# Nanobody Mutations on a Dehydratase Surface

The surface in play is a mixed one. Two helical stretches, several strands and the loops between them form a patch where leucine, proline and tyrosine offer nonpolar ground, glutamate and lysine add charge, and exposed backbone offers hydrogen bonds. It belongs to a beta-hydroxyacyl-ACP dehydratase from a Planctomycetota bacterium, an enzyme family that works in fatty acid synthesis. The binder is a nanobody, which reaches its target mainly through three loops, CDR1, CDR2 and CDR3.

All structures and binding effects here are computed by a model, not measured.

Target sequence: MPRALVDLSSLDLSQDVLPIETVRAHLPHRHEFQMIDGVCHLDLEAGSIVSYKDWDPEPWWARGHIPGRPLMPGVLQCEGAAQTATLLLKLLEGYAPEQFVGLGGLENTRFRGQVTPPCRVHFVSTVGKKSGNRMARYPAQAYCGGKLVMDMELLGVLL

Starting binder sequence: EVQLQASGGGFVQPGGSLRLSCAASGAPRNANTRGWFRQAPGKEREFVSAITGVLIVRHYYADSVKGRFTISRDNSKNTVYLQMNSLRAEDTATYYCAWFLPGGGEPLYAYWGQGTQVTVSS

Predicted structure:
Amino acid sequence: MPRALVDLSSLDLSQDVLPIETVRAHLPHRHEFQMIDGVCHLDLEAGSIVSYKDWDPEPWWARGHIPGRPLMPGVLQCEGAAQTATLLLKLLEGYAPEQFVGLGGLENTRFRGQVTPPCRVHFVSTVGKKSGNRMARYPAQAYCGGKLVMDMELLGVLL
Amino acid sequence: EVQLQASGGGFVQPGGSLRLSCAASGAPRNANTRGWFRQAPGKEREFVSAITGVLIVRHYYADSVKGRFTISRDNSKNTVYLQMNSLRAEDTATYYCAWFLPGGGEPLYAYWGQGTQVTVSS
């Protein structure tokens, strides 16, 4: 079991700390691919972020994944965590909203629990490590009900 | 609340040098780019220089100051510096430091210092 990137129980996660328009400026994802409803923790000195996605009882994926047994797809957990890690990377490295950060890979991905709607999923990422001249590895985790449900590393391409 | 204190301005002859400093009382949680802007009387505030990045440090300069000004920082002191060499009369302005996020052209979440006067004259 990996260590928590951030001790969520020590944070006040009840309020957004970035305007949603700032999130949407940096992350162009919309509609079904908007995986961040808000950012409830941001610390650019320590290099950490916590975001969340709220799922109603009938999310768009529930009818097909899995009929009669709604479970959040693991790949959507990865997507939400990747969007969160990308946002942290852009803010830490000073990217303008319109600048693109390439996705180089998702690595060391493990699913540790099921996510059943309705629910709030928290996505967590911390400052990464440089990997070569133009790449960075950002660890990311997803939580539901206070339990770790996914962990991975995002490989971001620094342009 | 983060407070920015700029210093190091003064009178200098053309061709001279000055070093500006800007210290923050703490690091803001939502702004990681540190920079300098300037405003001459009767003109709009203009970008001068910025430094950003954690894994890859990047330096930015307005065309009018490239090759003459150098930005640097000391993260342990929450301080940014602007070394200004080969000063010209056109560099006369109030210089403001800021911590901010880049916004495509305009800073976002900007924390501004009070400013320090630089006067370049014979």
């Amino acid at each position: 079991m990996p260590r928590a990137l951030v001790d969520l129980s020590s944070l006040d996660l009840s309020q957004d700390v970035l305007p949603i328009e700032t999130v949407r400026a940096h992350l162009p994802h919309r509609h079904e691919f908007q995986m961040i409803d808000g950012v409830c923790h941001l610390d650019l000195e320590a290099g950490s972020i916590v975001s969340y996605k709220d799922w109603d009882p009938e999310p768009w994926w529930a009818r097909g994944h899995i009929p009669g047994r709604p479970l959040m797809p693991g790949v959507l957990q990865c997507e939400g965590a990747a969007q969160t890690a990308t946002l942290l990377l852009k803010l830490l490295e000073g990217y303008a909203p319109e600048q693109f950060v390439g996705l180089g890979g998702l690595e060391n991905t493990r699913f540790r629990g099921q996510v059943t709607p309705p629910c709030r999923v928290h996505f967590v990422s911390t400052v990464g490590k440089k990997s070569g001249n133009r790449m960075a590895r950002y660890p990311a985790q997803a939580y539901c009900g206070g339990k770790l449900v996914m962990d991975m590393e995002l490989l971001g391409v620094l342009l | 609340e983060v407070q920015l204190q700029a210093s190091g301005g003064g009178f200098v002859q053309p061709g001279g040098s000055l070093r500006l400093s800007c210290a923050a009382s703490g690091a803001p949680r939502n702004a990681n780019t540190r920079g300098w802007f300037r405003q001459a009387p009767g003109k709009e505030r203009e970008f001068v220089s910025a430094i950003t990045g954690v894994l890859i440090v990047r330096h930015y300069y307005a065309d009018s100051v490239k090759g003459r000004f150098t930005i640097s920082r000391d993260n342990s002191k929450n301080t940014v510096y602007l070394q200004m060499n080969s000063l010209r009369a056109e560099d006369t302005a109030t210089y403001y430091c800021a911590w901010f996020l880049p916004g495509g052209g305009e800073p976002l979440y900007a924390y501004w210092g009070q400013g320090t006067q630089v006067t370049v004259s014979s």

Residues are numbered sequentially along each chain. Each candidate is compared with the baseline, the best design so far; a favored candidate becomes the new baseline. In the starting model, binder CDR2 lines up along target Glu93, CDR1 lies near target Leu44 and Glu45, and CDR3 touches target Leu18, Leu91 and Gly94.

## 1. G53I in CDR2

Binder Gly53 sits lightly against target Leu92 and Glu93. What happens when the mutation G53I puts a branched, nonpolar side chain there?

Prediction: Predicted affinity falls sharply, and the baseline stays. The model no longer places Ile53 reliably, so no new contacts can be read. Bulk is the likely problem, since glycine has no side chain to accommodate.

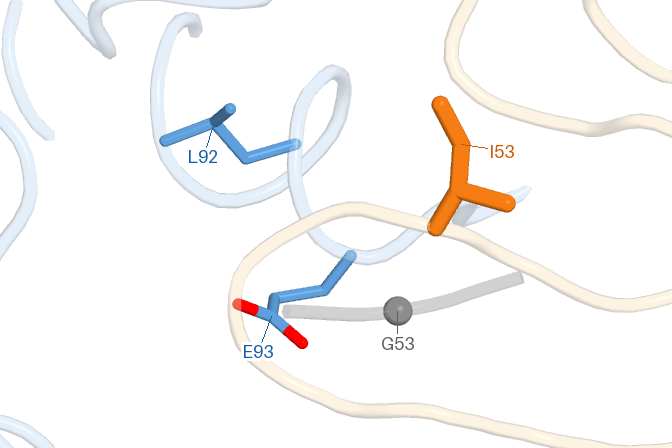
Close-up of G53I laid onto the earlier design's pose, with the old residue gray, the new side chain orange, and target Leu92 and Glu93 blue. Here and below, any dashes link polar atoms that lie close in one sampled model; the description keeps to bonds found in a majority of the models.

## 2. Y109F in CDR3

Binder Tyr109 packs against target Leu18. The mutation Y109F keeps the ring but removes its hydroxyl. Does that matter?

Prediction: Predicted affinity is essentially unchanged, so the baseline stays. Phe109 rests on target Leu18 and Pro19. The ring probably does the work here, as the hydroxyl has no modelled partner in this baseline.

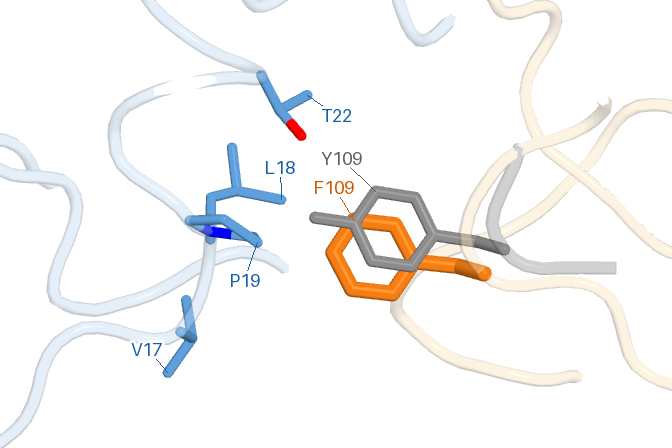
Close-up of Y109F with target Val17, Leu18, Pro19 and Thr22.

## 3. P102Y in CDR3

Binder Pro102 lies against target Gly94. What does the mutation P102Y, with its large aromatic side chain, change?

Prediction: The calculation strongly favors this candidate, which becomes the new baseline. Tyr102 now covers target Tyr95, Ala96 and Pro97. In CDR1, binder Asn30 gains side-chain hydrogen bonds to the backbone of target Leu42 and Leu44, while Arg29 loses its contacts with Asp43 and Leu44. The broader aromatic surface likely suits this nonpolar stretch.

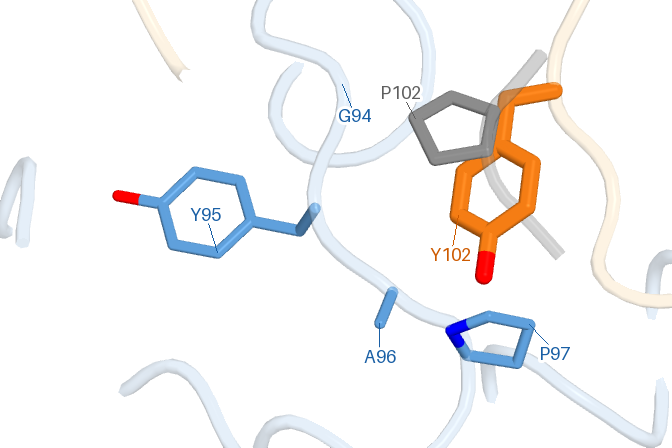
Close-up of P102Y with target Gly94, Tyr95, Ala96 and Pro97.

## 4. N30Y in CDR1

The side chain of binder Asn30 hydrogen-bonds to the backbone of target Leu42 and Leu44. Can the mutation N30Y replace that with aromatic packing?

Prediction: Predicted affinity drops by a large margin; the baseline is kept. Tyr30 rests on target Val17 and Leu42 without those hydrogen bonds. Binder Asn32 and Tyr60 also lose hydrogen bonds to the target's backbone. The lost polar contacts may outweigh the added ring.

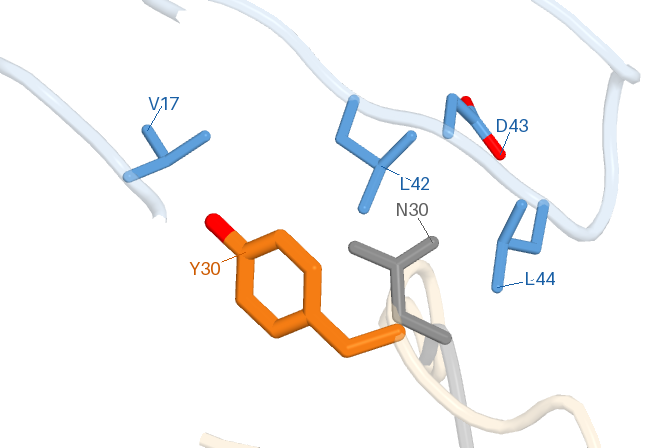
Close-up of N30Y with target Val17, Leu42, Asp43 and Leu44.

## 5. L108F in CDR3

Binder Leu108 packs on target Pro19 and Thr22. Would the bigger, flat ring of the mutation L108F fill the same place?

Prediction: The mutation is strongly disfavored by the calculation, and the baseline stands. Phe108 meets target Pro97 instead, and binder Asn30 loses its contacts with Leu42 and Leu44. The ring is probably too large for the spot leucine occupies.

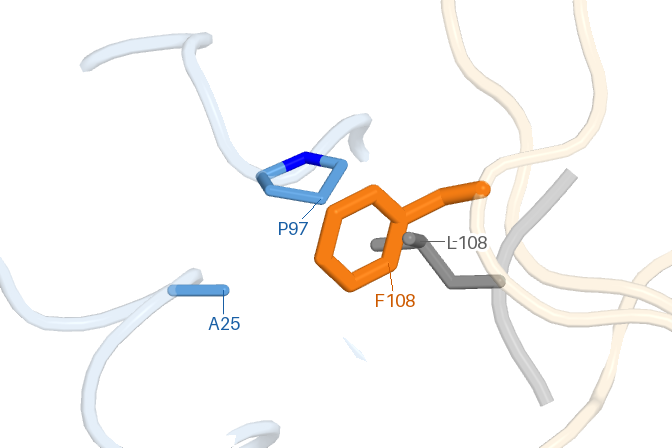
Close-up of L108F, the old binder laid onto the new pose, with target Ala25 and Pro97.

## 6. Y109P in CDR3

In the current baseline, the side chain of binder Tyr109 hydrogen-bonds to the backbone of target Val17. What is left after the mutation Y109P?

Prediction: Predicted affinity decreases greatly, so nothing is carried forward. Pro109 holds no lasting contact with the target, and binder Asn30 again loses its partners, though Arg29 regains Asp43 and Leu44. Proline has neither the ring nor the hydroxyl, which likely explains much of the loss.

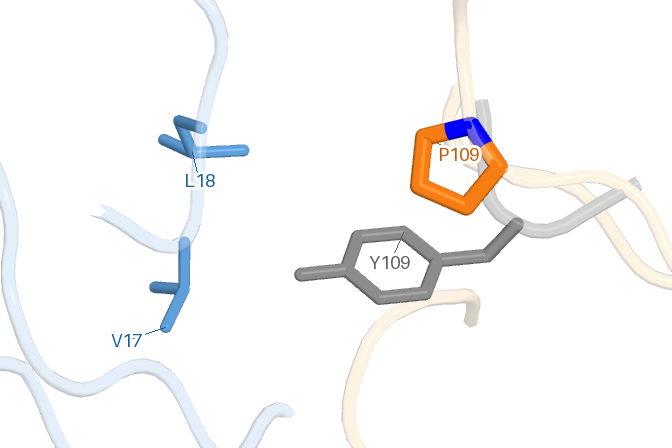
Close-up of Y109P with target Val17 and Leu18.

## 7. N32Y in CDR1

The side chain of binder Asn32 hydrogen-bonds to the backbone of target Leu91 and Leu92. How does the mutation N32Y, polar but much larger, fare?

Prediction: Predicted affinity falls steeply, and the baseline remains. Tyr32 has no dependable modelled placement, so the contacts do not explain the result. Its size is one possible cause.

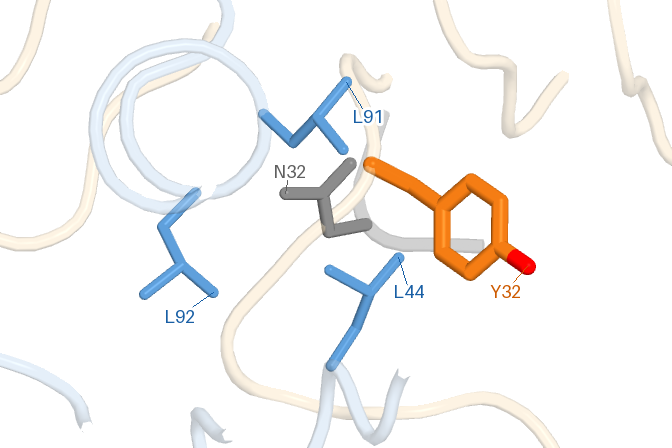
Close-up of N32Y with target Leu44, Leu91 and Leu92.

## 8. N32P in CDR1

The same binder Asn32, with the same two hydrogen bonds to the backbone of target Leu91 and Leu92, is now changed by the mutation N32P. Can a compact residue with no polar side chain take its place?

Prediction: Yes, predicted affinity rises, and this candidate is the new baseline. Pro32 packs on target Leu44, and the backbone of binder Asn30 gains a hydrogen bond to Glu45. Asn32's hydrogen bonds therefore seem dispensable. A small nonpolar side chain may suit this position better than a large one.

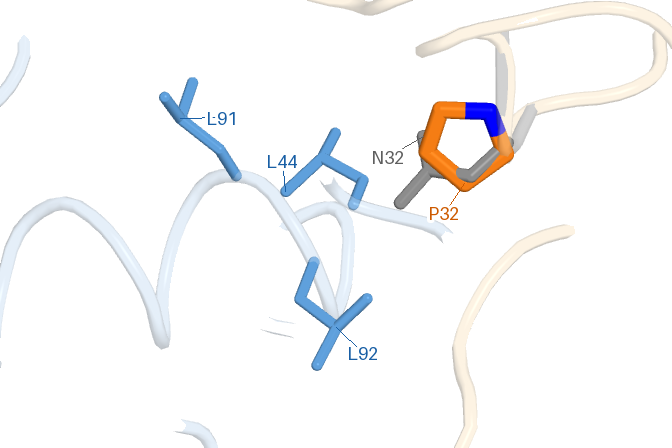
Close-up of N32P with target Leu44, Leu91 and Leu92.

## 9. Y109F in CDR3, on the current baseline

Binder Tyr109 still hydrogen-bonds through its side chain to the backbone of target Val17. Does the mutation Y109F behave as it did on the starting design?

Prediction: No, this time it is disfavored by the calculation, and the baseline stays. Phe109 packs on target Leu18 but has lost the hydrogen bond to Val17. The hydroxyl probably matters only once it has a partner, as it does here and did not at the start.

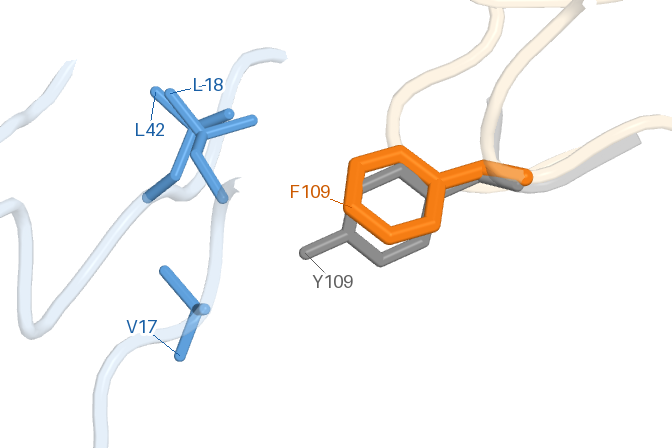
Close-up of Y109F with target Val17, Leu18 and Leu42.

## 10. R58M in CDR2

Binder Arg58 packs on target Tyr95, and its side chain hydrogen-bonds to the backbone of Leu159. What if the mutation R58M trades its charge for a flexible nonpolar chain?

Prediction: Predicted affinity increases, giving a new baseline. Met58 packs on target Tyr95 and Leu158. The whole pose shifts: binder Pro32 reaches Glu93 and Gly94, and the side chain of Thr33 hydrogen-bonds to the backbone of Gly94, while Arg29 loses a salt bridge with Asp43. Methionine likely suits these nonpolar neighbors, though the shift blurs how much it contributes directly.

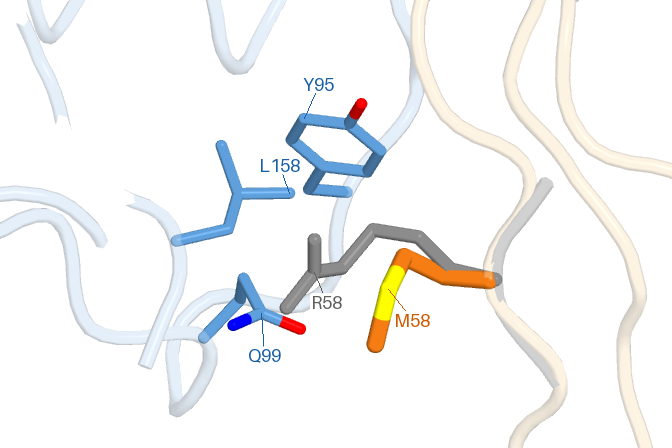
Close-up of R58M, the old binder laid onto the new pose, with target Tyr95, Gln99 and Leu158.

## 11. T52L in CDR2

The side chain of binder Thr52 hydrogen-bonds to the backbone of target Glu93, and it packs on Gly94 and Tyr95. Could the mutation T52L do better with more nonpolar surface?

Prediction: Predicted affinity falls far below the baseline, which is retained. Leu52 cannot be placed with confidence. Leucine is larger and its side chain cannot form the hydrogen bond; either could be to blame.

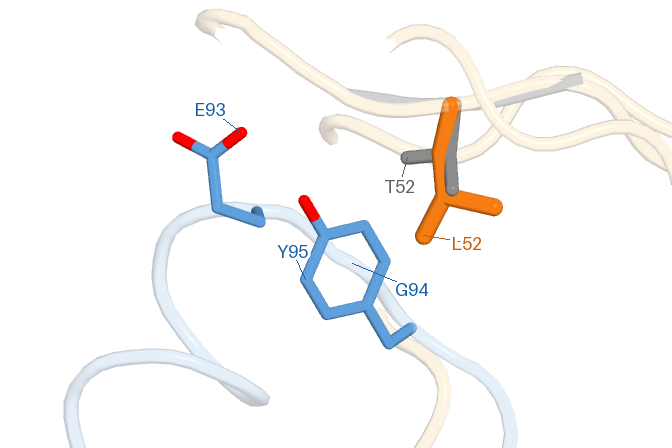
Close-up of T52L laid onto the earlier design's pose, with target Glu93, Gly94 and Tyr95.

## 12. G53S in CDR2

Binder Gly53 now shares a backbone-to-backbone hydrogen bond with target Glu93. Is the small side chain added by the mutation G53S tolerated?

Prediction: The calculation disfavors it heavily, so the baseline holds. Ser53 keeps the backbone hydrogen bond and adds new contacts with target Glu93, yet binder Thr52 and Val54 lose their own hydrogen bonds there. Even a small side chain seems to disturb the neighboring contacts, in keeping with the poor result for G53I.

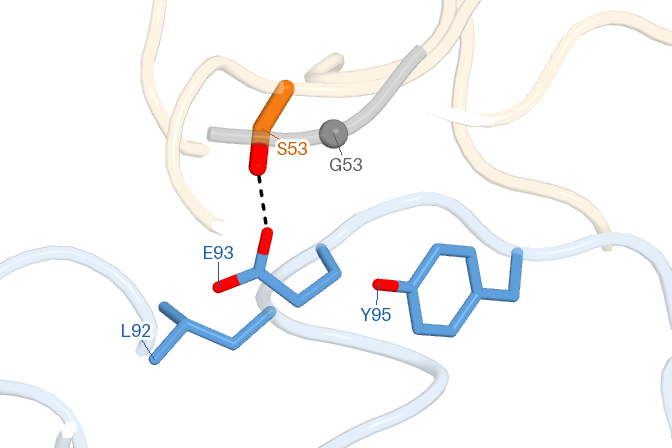
Close-up of G53S with target Leu92, Glu93 and Tyr95.

## 13. L55I in CDR2

Binder Leu55 hydrogen-bonds through its backbone to target Glu93 and packs on Glu93, Lys129 and Lys130. Does the mutation L55I, a change of shape alone, alter much?

Prediction: Predicted affinity stays level, and the baseline is not replaced. Ile55 keeps the backbone hydrogen bond and packs on target Leu89, Glu93, Lys130, Ala136 and Leu158. The two side chains are alike in size and polarity, which probably explains the match.

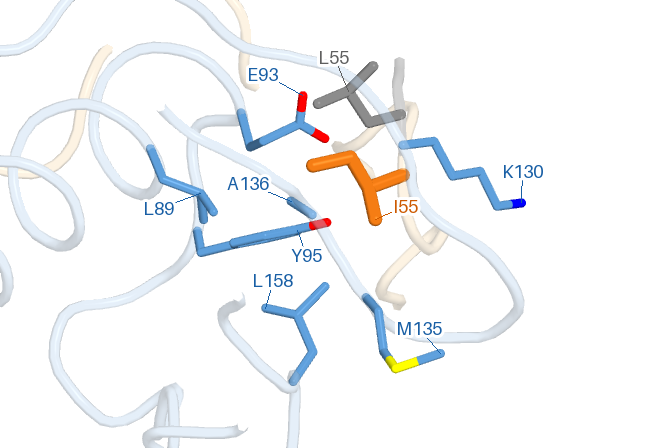
Close-up of L55I with target Leu89, Glu93, Tyr95, Lys130, Met135, Ala136 and Leu158.

## 14. L55D in CDR2

From the same contacts of binder Leu55 with target Glu93, Lys129 and Lys130, what does the mutation L55D do by introducing a negative charge?

Prediction: Predicted affinity decreases, and the baseline stays. Asp55 keeps the backbone hydrogen bond but loses the packing, and its charge sits near that of target Glu93. Repulsion and lost nonpolar contact are both plausible causes.

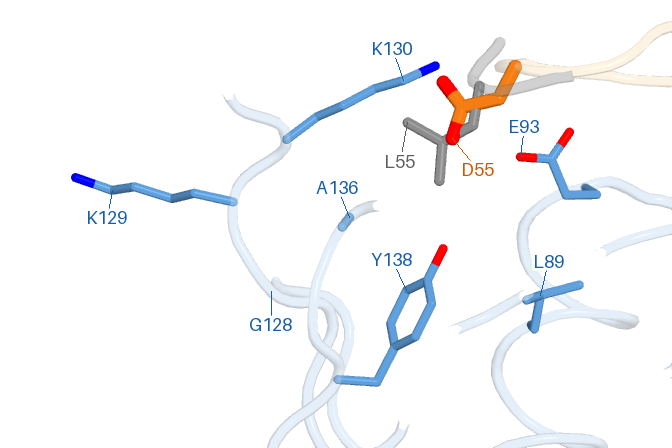
Close-up of L55D with target Leu89, Glu93, Gly128, Lys129, Lys130, Ala136 and Tyr138.

## 15. Y102V in CDR3

Binder Tyr102 packs on target Tyr95, Ala96 and Pro97, and its backbone hydrogen-bonds to His26. Is the smaller, nonaromatic side chain of the mutation Y102V enough?

Prediction: Predicted affinity falls by a wide margin, leaving the baseline in place. Val102 keeps the backbone hydrogen bond but packs only on target Pro97. Regained CDR1 contacts with Leu42, Asp43 and Leu44 do not make up for it. Valine probably offers too little surface.

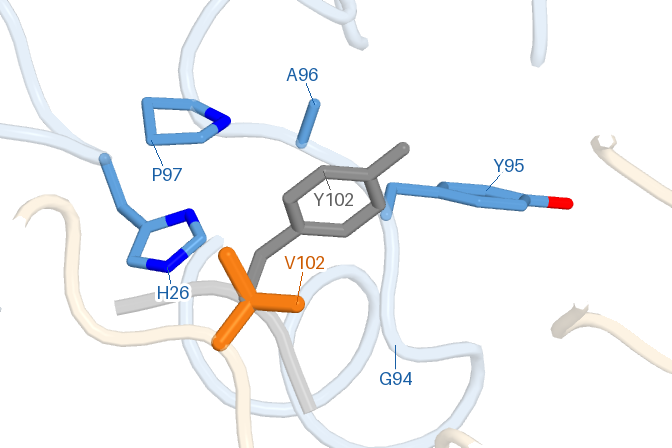
Close-up of Y102V with target His26, Gly94, Tyr95, Ala96 and Pro97.

## 16. Y102D in CDR3

The same contacts of binder Tyr102 are at stake in the mutation Y102D. Can a small, charged side chain hold this ground?

Prediction: This candidate is strongly disfavored, and the baseline stands. The model finds no trustworthy placement for Asp102. It lacks the ring and would bring charge to a largely nonpolar stretch, a likely mismatch.

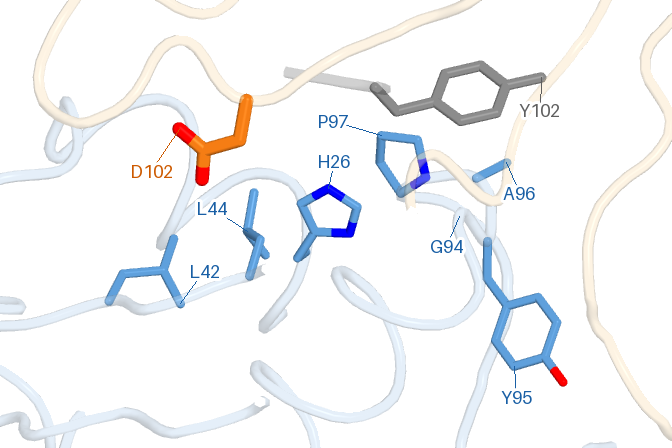
Close-up of Y102D laid onto the earlier design's pose, with target His26, Leu42, Leu44, Gly94, Tyr95, Ala96 and Pro97.

## 17. G103Y in CDR3

Binder Gly103 passes close to target Thr22, Ala25, His26 and Pro97 with only faint contact. Would the mutation G103Y turn that into useful packing?

Prediction: Predicted affinity drops severely, and the baseline is unchanged. Tyr103 does pack on target Leu18 and Pro19, but binder Leu108 loses Pro19 and Arg29 loses Glu45. The large ring probably crowds its neighbors.

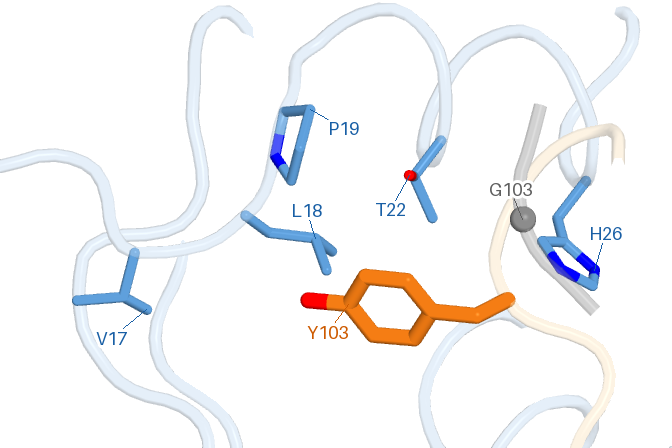
Close-up of G103Y with target Val17, Leu18, Pro19, Thr22 and His26.

## 18. V54T in CDR2

The backbone of binder Val54 hydrogen-bonds to target Glu93. Does the hydroxyl brought by the mutation V54T add anything?

Prediction: Predicted affinity is about the same, so the baseline stays. Thr54 keeps the backbone hydrogen bond and adds one from its side chain to target Glu93. Meanwhile, binder Ile56 loses its packing on Lys130 and Met135, so gains and losses may cancel.

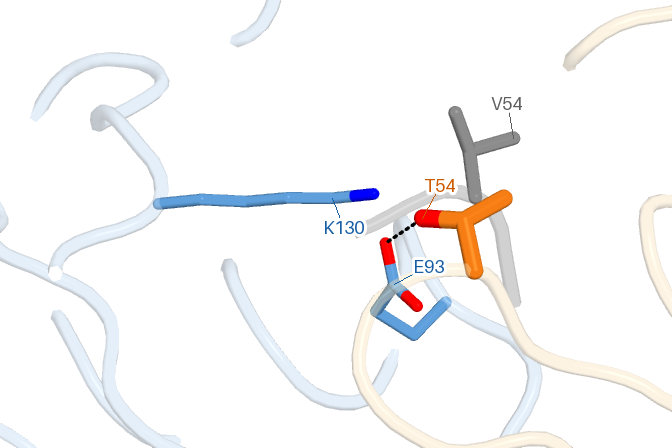
Close-up of V54T with target Glu93 and Lys130.

## The best design

The overall best is the baseline set at R58M, which carries P102Y, N32P and R58M together. Its predicted affinity is far above that of the starting design.

Final binder sequence: EVQLQASGGGFVQPGGSLRLSCAASGAPRNAPTRGWFRQAPGKEREFVSAITGVLIVMHYYADSVKGRFTISRDNSKNTVYLQMNSLRAEDTATYYCAWFLYGGGEPLYAYWGQGTQVTVSS

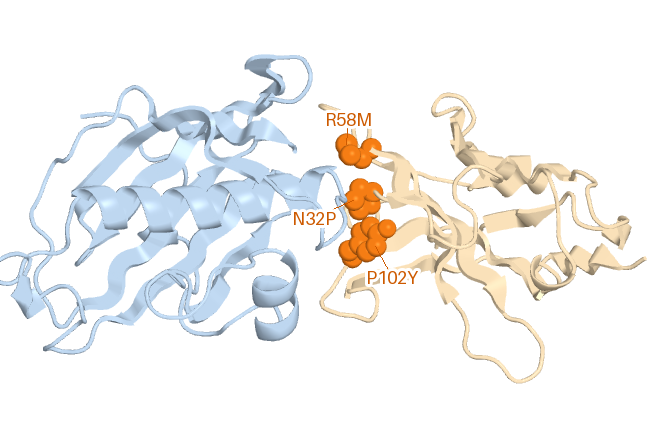
The whole final complex, with the target pale blue, the binder pale orange, and the side chains that differ from the start shown as orange spheres.

## What this target wants from a binder

The predictions favor a large aromatic side chain at binder position 102, over target Tyr95, Ala96 and Pro97: tyrosine far outranks proline, valine and aspartate there. Position 58 favors nonpolar methionine over arginine beside target Tyr95 and Leu158, though the pose shifted with that change. Position 32 favors compact proline over asparagine, and tyrosine fares badly.

Along target Glu93, CDR2 works largely through its backbone. Glycine is best kept at 53, where both side chains tried are costly, and threonine at 52, where leucine fails. Position 54 accepts valine or threonine. Position 55 accepts leucine or isoleucine, but not a negative charge near Glu93.

In the rest of CDR3, the predictions favor leucine at 108, glycine at 103 and tyrosine at 109, whose hydroxyl counts once it meets the backbone of target Val17. In CDR1, asparagine at 30 outranked tyrosine in the one comparison made, on an earlier baseline. The things to avoid are bulk at the glycines, charge on nonpolar ground, and new contacts that cost neighboring residues theirs.